The target is 4-hydroxy-tetrahydrodipicolinate synthase from Pseudomonadota, an enzyme of lysine biosynthesis. The site is formed mostly by loops and helices, mixing prolines and aromatic rings with polar and acidic side chains.

Target sequence: MTPEDTHEDFQLKGVYTAALTPLTADLGADLDLLAGHGRWLLDNGCDGLAVLGTTGEANSFSLDERLRILDGLAEAGIPGKKLMPGTGACALPDAIELTRKALDIGAAGVLMLPPFYYKNPSYEGLFAAYSEIIQKVGDDRLRVSLYHFPQMSGVPITYPLIERLLKEYPETVIGMKDSSGDFDNMSGAAKEFPGFAVLSGSDEFLLPLLEAGGAGCITACANVASVLAAEVYGGWLKGGDIQAVNEKLCAVRRVVCQFPLSTALKTLMARHSGNDAWLNIRPPLMPMNDADKEKLFRDFDAIGFQLPLAA

Starting sequence of the 68-residue minibinder: SDREYTPREKRILEAIARNKRIMAEFKQMIAEVAAEGESEANLNEIQNLAYDYYMTKEVVQQNELKLL

Computed backbone of the complex, before any changes:
């Protein structure tokens, strides 16, 4: 136990899965299958679950549906300390309500995408949006990870904004998921802001980011390859020989990235589990056609990686 | 890849190269504005330039995927 562990503060580090949200046949969230998937991930090396993110199709769900998903995970017995729910929304009251719900179920922290409908907002406007959410939630338990995904959001999280948020909310703003694919940005943030937990959104950057002082990853590929990500992280901590494992993890990323991530990962889960419910997905995302499915399976199988069996 | 590129793929490669040069310009401009100080105008300009940089980066990434 380190000196920091003598405070009851959450430390954002390790391997988090950007968790898929399995759906029922009528395209609602399948809470039982989601909870089962969450437990499987936690049993197979995940330190936590980033539910209701991009991979989890959060922006295809209504506010009420997202609130119900959070309640359902708690009711299913998923420990709140293992959850990092996405609570960003374009409407500030929605982000506030989602963030309060995350705290009510005991979530360790939240992953907060900026309001993104209005592209390229001002620096002051972004700061004001985060300030409004943090102040209106008004809860000392709140821990926020920023979410830098500018190609998806159209709203970059710049270093001046990080610096301002850390200055004004030093107990609340704890880190950032960097999904930009810009290694200089994520490694630079880890160096510029000591104590600020930078997590890669891309598996190929997990090991080099750890080497640069980052905290770990929150990735989509961990839905099928959490054991590989966990081996890379654990081996980094202990100084093990992890080059072959890291190469397999990167290969999984390359194969899946040929296709829309949620769709491809659900297709892999359907085959692995024998449960075609995994194939359900909300438009505008669509199931894979047969040719893409065949290519996905061929390329994935060539990696030589076997998903863990369900308990 | 050592395969022969089609004329369409060659145009995609040229677009990638052009947009990478534009990205480098935006990155340089961010550094120049940051060196001028942290006025409100400069912080807003950094935000605008970062947007431009990452939108150009996305074009590069999508074009790179087309060559797989």
């Amino acid at each position: 136990m380190t000196p920091e562990d003598t405070h009851e503060d959450f430390q954002l580090k390790g391997v988090y899965t950007a968790a898929l949200t399995p759906l029922t046949a009528d395209l609602g969230a399948d809470l039982d299958l989601l909870a089962g998937h969450g437990r499987w991930l936690l049993d197979n090396g995940c330190d936590g679950l980033a539910v209701l993110g991009t991979t989890g199709e959060a922006n295809s769900f209504s506010l009420d549906e997202r609130l119900r998903i959070l309640d359902g995970l708690a009711e299913a017995g998923i420990p709140g300390k293992k959850l990092m729910p996405g609570t960003g929304a374009c409407a500030l009251p929605d982000a506030i309500e989602l963030t309060r719900k995350a705290l009510d179920i005991g979530a360790a922290g939240v992953l907060m995408l900026p309001p993104f409908y209005y592209k390229n907002p001002s620096y002051e406007g972004l700061f004001a949006a985060y300030s409004e959410i943090i102040q209106k939630v008004g809860d000392d338990r709140l821990r926020v990870s920023l979410y830098h995904f500018p190609q998806m959001s159209g709203v970059p999280i710049t270093y001046p904004l990080i610096e301002r948020l850390l200055k004004e909310y030093p107990e609340t703003v704890i880190g950032m998921k960097d999904s930009s694919g810009d290694f200089d940005n994520m490694s630079g943030a880890a160096k510029e802001f000591p104590g600020f937990a930078v997590l890669s959104g891309s598996d190929e950057f997990l090991l080099p980011l750890l080497e640069a002082g980052g905290a770990g990853c929150i990735t989509a590929c961990a839905n099928v390859a959490s054991v590989l990500a966990a081996e890379v992280y654990g081996g980094w901590l202990k100084g093990g020989d992890i080059q072959a494992v890291n190469e397999k993890l990167c290969a999984v990323r390359r194969v899946v990235c040929q296709f829309p991530l949620s769709t491809a990962l659900k297709t892999l889960m359907a085959r692995h589990s024998g449960n075609d419910a995994w194939l359900n997905i909300r438009p505008p995302l669509m199931p894979m056609n047969d040719a893409d499915k065949e290519k996905l399976f061929r390329d994935f199988d060539a990696i030589g990686f076997q998903l863990p069996l369900a308990a | 890849s050592d395969r022969e590129y089609t004329p369409r793929e060659k145009r995609i490669l040229e677009a990638i190269a052009r947009n990478k040069r534009i990205m480098a310009e935006f990155k340089q401009m961010i550094a120049e504005v940051a060196a001028e100080g942290e006025s409100e105008a400069n912080l807003n300009e950094i935000q605008n330039l970062a947007y431009d940089y990452y939108m150009t980066k996305e074009v590069v990434q999508q074009n790179e995927l087309k060559l797989l």

Every structure and outcome here is computed, and none is measured. The binder meets the site mainly through its second helix, which holds every substituted position unless noted. Residues numbered up to 68 are the binder's, and those above 100 are the target's. Each trial is compared with the parent sequence, the best design up to that point.

## Trial 1

What happens on changing Leu43 to Phe and Gln61 to Tyr?

The pair is expected to reduce affinity greatly. In the parent sequence, Leu43 rests against the target's Tyr123 and Pro160, while Gln61 grazes Gln151, Ser180 and Gly181. The variant has no reliably modelled placement. Either new ring might crowd the interface, but their effects cannot be separated.

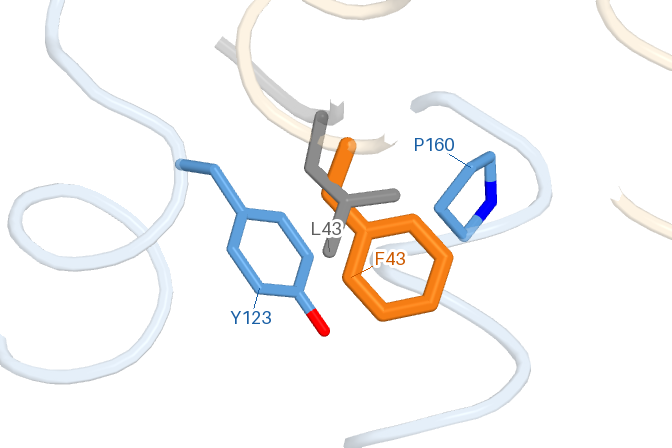
Leu43 to Phe, with the old side chain gray, the new one orange, and target Tyr123 and Pro160 blue. The close-ups each come from a single predicted structure, whose polar contacts are dashed; some don't hold up in repeat predictions, and the text doesn't count them.

## Trial 2

Does changing Asn48 to Ser matter?

Predicted affinity stays about the same, and the parent sequence stands. Asn48 hydrogen-bonds to the target's Asn120, which the shorter serine hardly reaches. New contacts from Gln47 to Tyr123 and Thr158 may compensate.

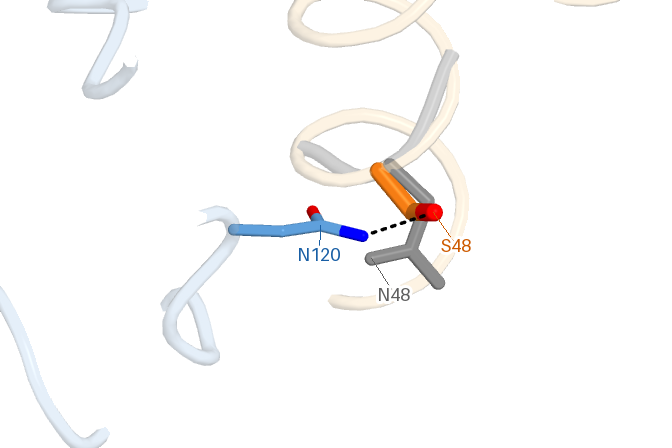
Asn48 to Ser beside target Asn120.

## Trial 3

What does Asn44 to Asp, which adds a negative charge, do?

It is computed to be roughly neutral and is not kept. Both side chains hydrogen-bond to the backbone of the target's Tyr123, suggesting that an amide or a carboxylate can serve here.

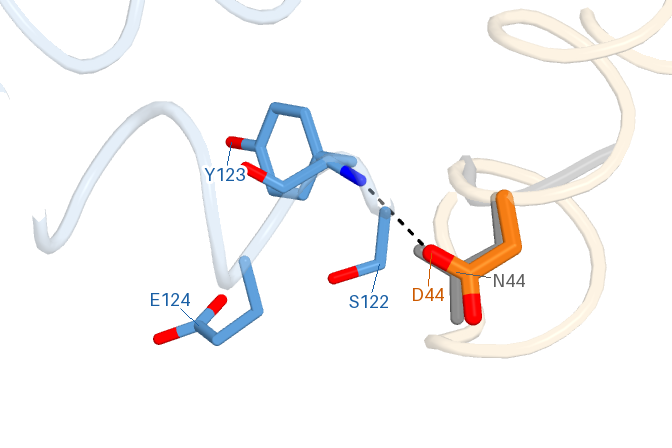
Asn44 to Asp beside target Ser122, Tyr123 and Glu124.

## Trial 4

How does Glu58 to Gly fare?

It outperforms in silico and becomes the parent sequence. Glu58 lies against the target's Gln151. Glycine gives up most of that contact, and the binder's Gln61 gains a hydrogen bond to Gln151. Although glycine usually destabilizes helices, removing this side chain may allow a better polar pairing.

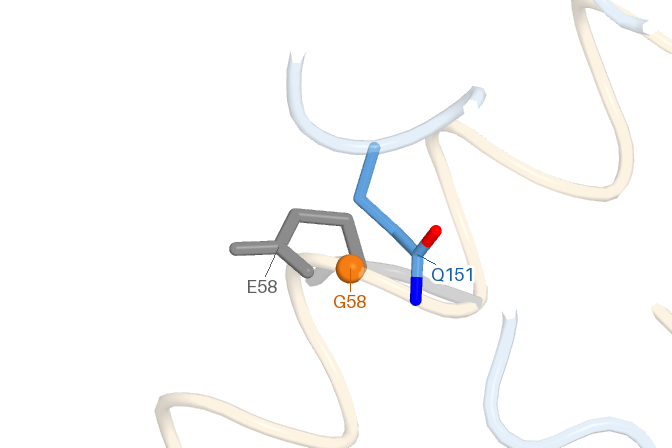
Glu58 to Gly beside target Gln151.

## Trial 5

What follows from combining Ala50 to Val with Tyr54 to Arg?

The result is a far poorer predicted binder. Ala50 touches the target's Pro156. Tyr54 nestles among His148, Pro150, Pro156, Ser180 and Asp182, hydrogen-bonding to His148 and Asp182. The variant yields no dependable complex. Flexible arginine may be a poor replacement for a flat ring, though this trial isolates neither substitution.

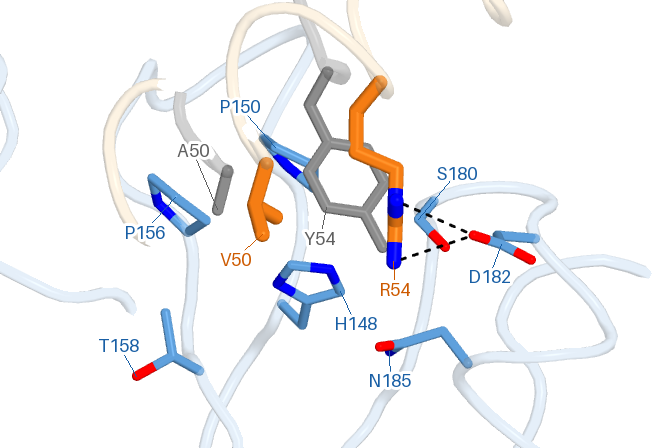
Ala50 to Val and Tyr54 to Arg near target His148, Pro150, Pro156 and Asp182.

## Trial 6

What is the effect of the polar substitution Leu43 to Asn?

The variant performs on a par with the parent sequence in silico and is not adopted. Asparagine preserves leucine's contacts with the target's Tyr123 and Pro160 and adds a hydrogen bond to Tyr123, which may offset its smaller nonpolar surface.

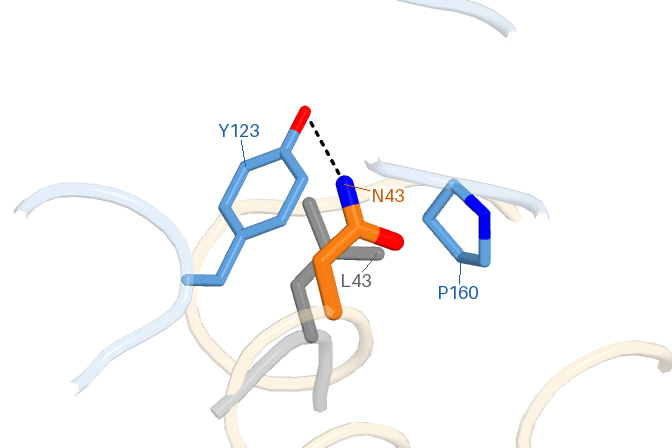
Leu43 to Asn beside target Tyr123 and Pro160.

## Trial 7

How does the design respond to Gln47 to Leu?

This substitution is computed to be highly unfavorable. Gln47 hydrogen-bonds to the target backbone at Pro156, which leucine's side chain cannot do, and the variant's position on the target becomes uncertain. That bond probably helps locate the helix.

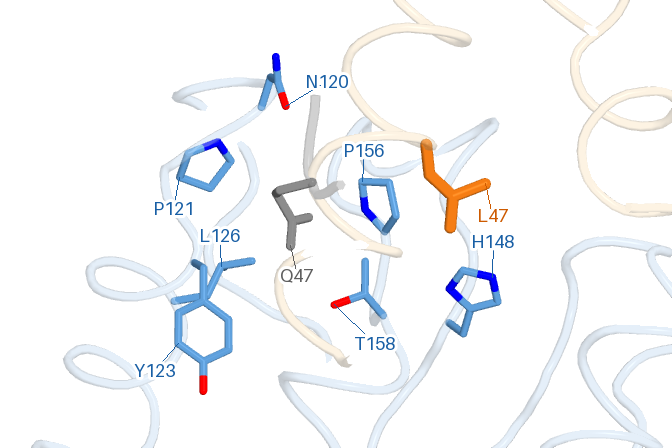
Gln47 to Leu, laid onto the earlier design's pose, near target Tyr123, Pro156 and Thr158.

## Trial 8

What comes of pairing Glu40 to Lys with Gly58 to Asn?

Together they underperform in silico. Lys40 keeps contact with the target's Glu124 while removing a close pairing of negative charges, which would ordinarily help. Asn58 puts a side chain back against Gln151, perhaps undoing glycine's advantage, but either substitution could be responsible.

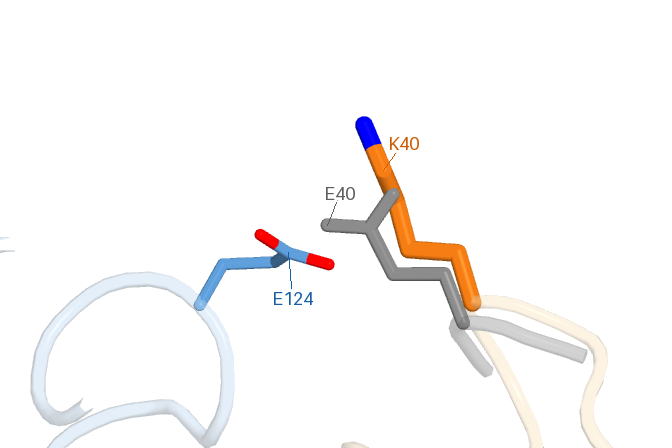
Glu40 to Lys beside target Glu124.

## Trial 9

What if Tyr53 to Phe accompanies Tyr54 to His?

A large drop in affinity is expected. Both tyrosines hydrogen-bond to the target's Asp182, and no trustworthy binding arrangement emerges without them. Phenylalanine lacks the hydroxyl and histidine has a shorter reach, so keeping both positions aromatic appears insufficient.

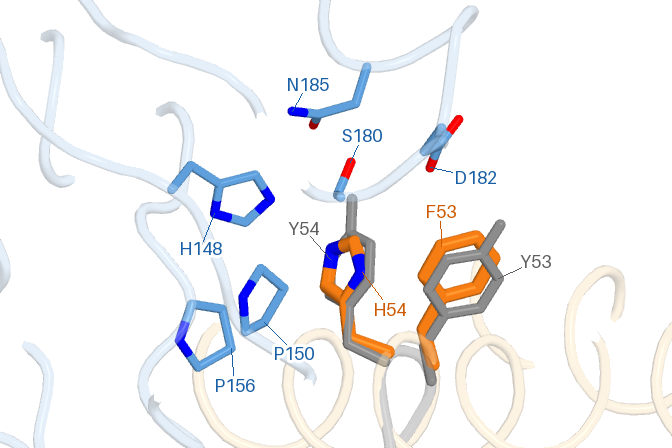
Tyr53 to Phe and Tyr54 to His near target His148, Pro150 and Asp182.

## Trial 10

How do Lys27 to Ala, in the first helix, and Leu43 to Ile perform together?

They make a poorer predicted binder. Lys27 forms salt bridges with the target's Asp182 and Asp184, whereas alanine makes no lasting contact. Ile43 still meets Tyr123 and Pro160, although Glu40 loses its packing against Glu124. The missing salt bridges are a plausible cause, but isoleucine may contribute.

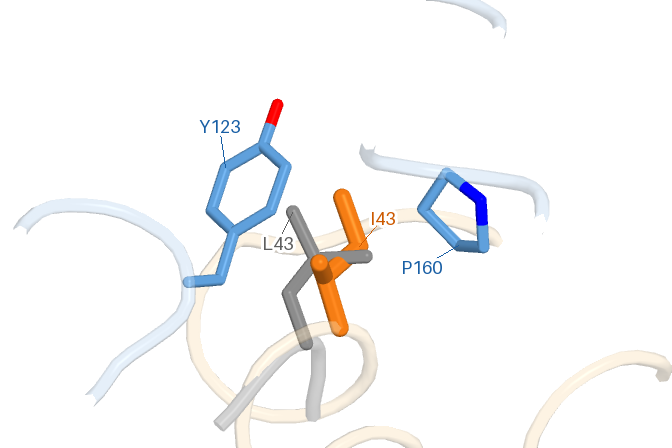
Leu43 to Ile beside target Tyr123 and Pro160.

## Trial 11

What does Ala50 to Val do alone?

It is computed to be unfavorable. Valine retains the target's Pro156 and also reaches Thr158. Meanwhile, Tyr54 trades its hydrogen bond to His148 for one to Asn185 and leaves Pro156, and Met55 meets Pro150. These mixed changes offer no clear explanation. The milder setback does suggest that Arg54 contributes to the loss in trial 5.

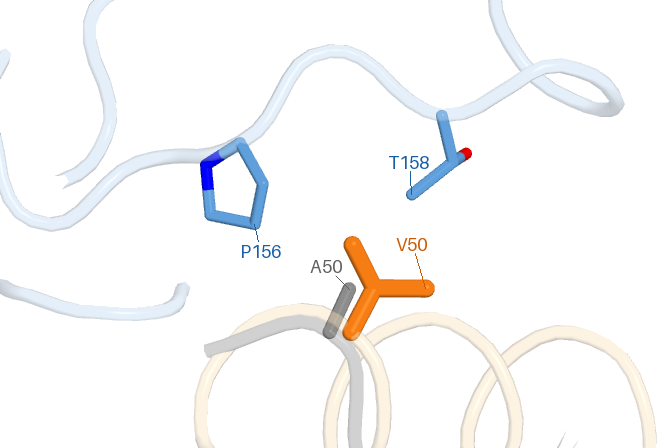
Ala50 to Val beside target Pro156 and Thr158.

## Trial 12

Where does Tyr51 to Gln lead?

The variant underperforms by a wide margin in silico. Like tyrosine, glutamine contacts the target's Asn120, Gly154 and Pro156, and it adds a hydrogen bond to the Gly154 backbone. However, Asn48 loses its bond to Asn120. Since trial 2 tolerates that loss, the likelier cause is the removal of a broad ring from this loop surface.

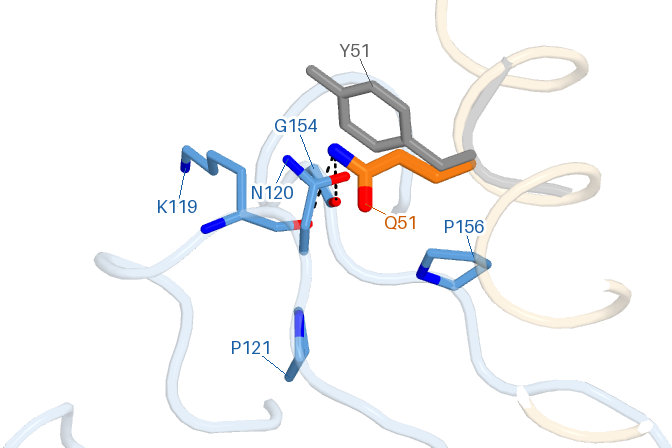
Tyr51 to Gln near target Asn120, Gly154 and Pro156.

## Trial 13

How does Glu40 to Met compare with the parent sequence?

It is expected to reduce affinity sharply. Glu40 sits against the target's similarly charged Glu124. Methionine keeps that contact without the repulsion and also touches Tyr123. These changes look helpful, so the contacts do not explain the result.

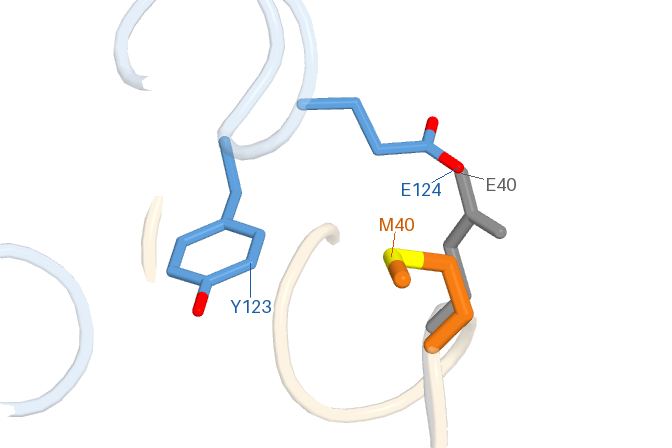
Glu40 to Met beside target Tyr123 and Glu124.

## Trial 14

What results from Asn44 to Asp together with Ala50 to Tyr?

The pair is expected to enhance affinity, and both substitutions join Gly58 in the parent sequence. Asp44 keeps the bond to the target's Tyr123 backbone. Where alanine meets only Pro156, Tyr50 covers Pro156 and Thr158 and hydrogen-bonds to the Tyr159 backbone. Elsewhere, Glu40 parts from Glu124, Met55 meets Pro150, and Tyr54 switches a hydrogen bond from His148 to Asn185.

Asp44 alone is neutral in trial 3, which points to Tyr50, although that comparison uses an earlier parent sequence. Tyrosine's reach and hydroxyl may supply what valine cannot.

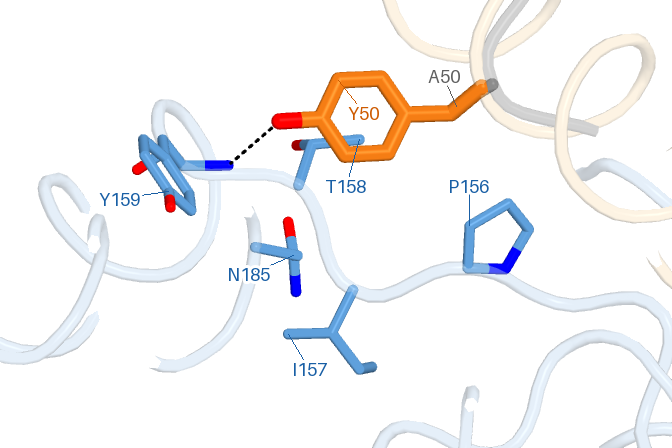
Ala50 to Tyr near target Pro156, Thr158 and Tyr159.

## Trial 15

How do Leu43 to Phe and Asp44 to Tyr fare?

The combination is computed to be strongly unfavorable. Leu43 contacts the target's Tyr123 and Pro160, and Asp44 bonds to the Tyr123 backbone, but the variant cannot be placed reliably. Phe43 also appears in trial 1, hinting that space is limited, though it is not tested alone.

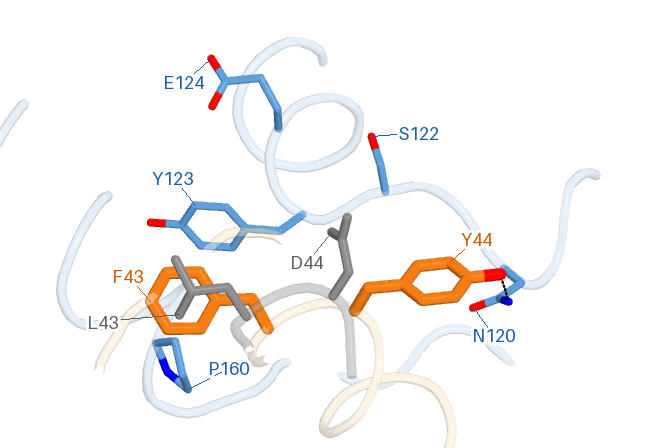
Leu43 to Phe and Asp44 to Tyr near target Tyr123, Glu124 and Pro160.

## Trial 16

What happens with Tyr53 to Lys and Tyr54 to Ile?

This is a much poorer predicted binder, with no convincing bound model. In the parent sequence, Tyr53 now only brushes the target's Asp182, whereas Tyr54 fits against His148, Pro150 and Ser180 and hydrogen-bonds to Asp182 and Asn185. Losing Tyr54 therefore seems the greater cost, although Lys53 cannot be excluded.

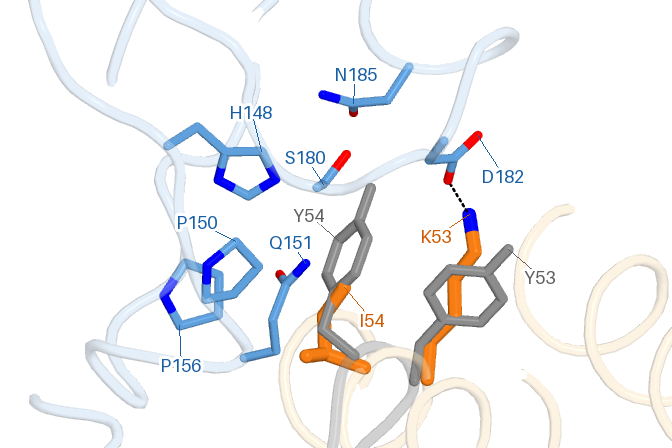
Tyr53 to Lys and Tyr54 to Ile near target His148, Pro150, Asp182 and Asn185.

## Trial 17

What does Lys57 to Gln change?

It underperforms in silico, leaving the parent sequence in place. Lys57 lies along the target's Gly181 and Asp182, while glutamine only skims them and Ser180. Lysine's length and positive charge probably suit this acidic patch better.

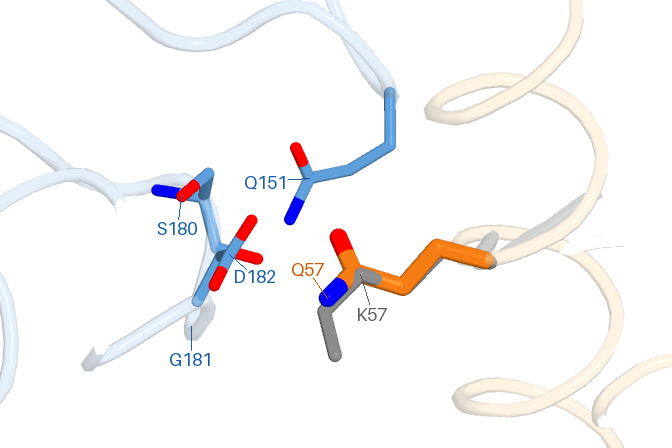
Lys57 to Gln near target Ser180, Gly181 and Asp182.

## What the predictions favor

The best design, from trial 14, carries Asn44 to Asp, Ala50 to Tyr and Glu58 to Gly. It is a far better predicted binder than the start, with a confidently modelled interface.

Final sequence: SDREYTPREKRILEAIARNKRIMAEFKQMIAEVAAEGESEANLDEIQNLYYDYYMTKGVVQQNELKLL

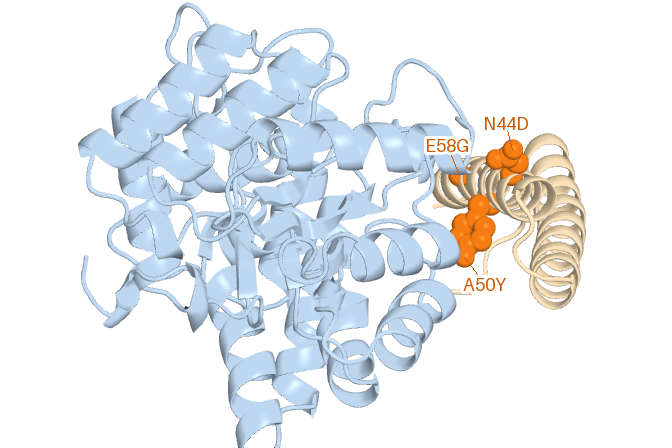
The final complex, with the target pale blue, the binder pale orange, and side chains that differ from the start as orange spheres.

The predictions favor a helix that lays three tyrosines across the site: Tyr50 on the target's Pro156 and Thr158, Tyr51 on Asn120, Gly154 and Pro156, and Tyr54 among His148, Pro150 and Asp182. Hydrogen bonds to the target backbone come from Gln47, Tyr50 and either Asn or Asp at binder position 44. Lys27 and Lys57 face the acidic patch around Asp182, and glycine is favored at 58, with Gln61 bonding to Gln151. The evidence for Lys27, Tyr50 and Tyr54 rests on paired substitutions.

Binder position 43 accepts Leu or Asn, and 48 accepts Asn or Ser. The predictions disfavor Met40, Leu47, Val50, Gln51 and Gln57, along with every tested pair that introduces Phe43 or replaces Tyr54. Several of these variants gain contacts, so an added contact alone is weak evidence of better predicted affinity.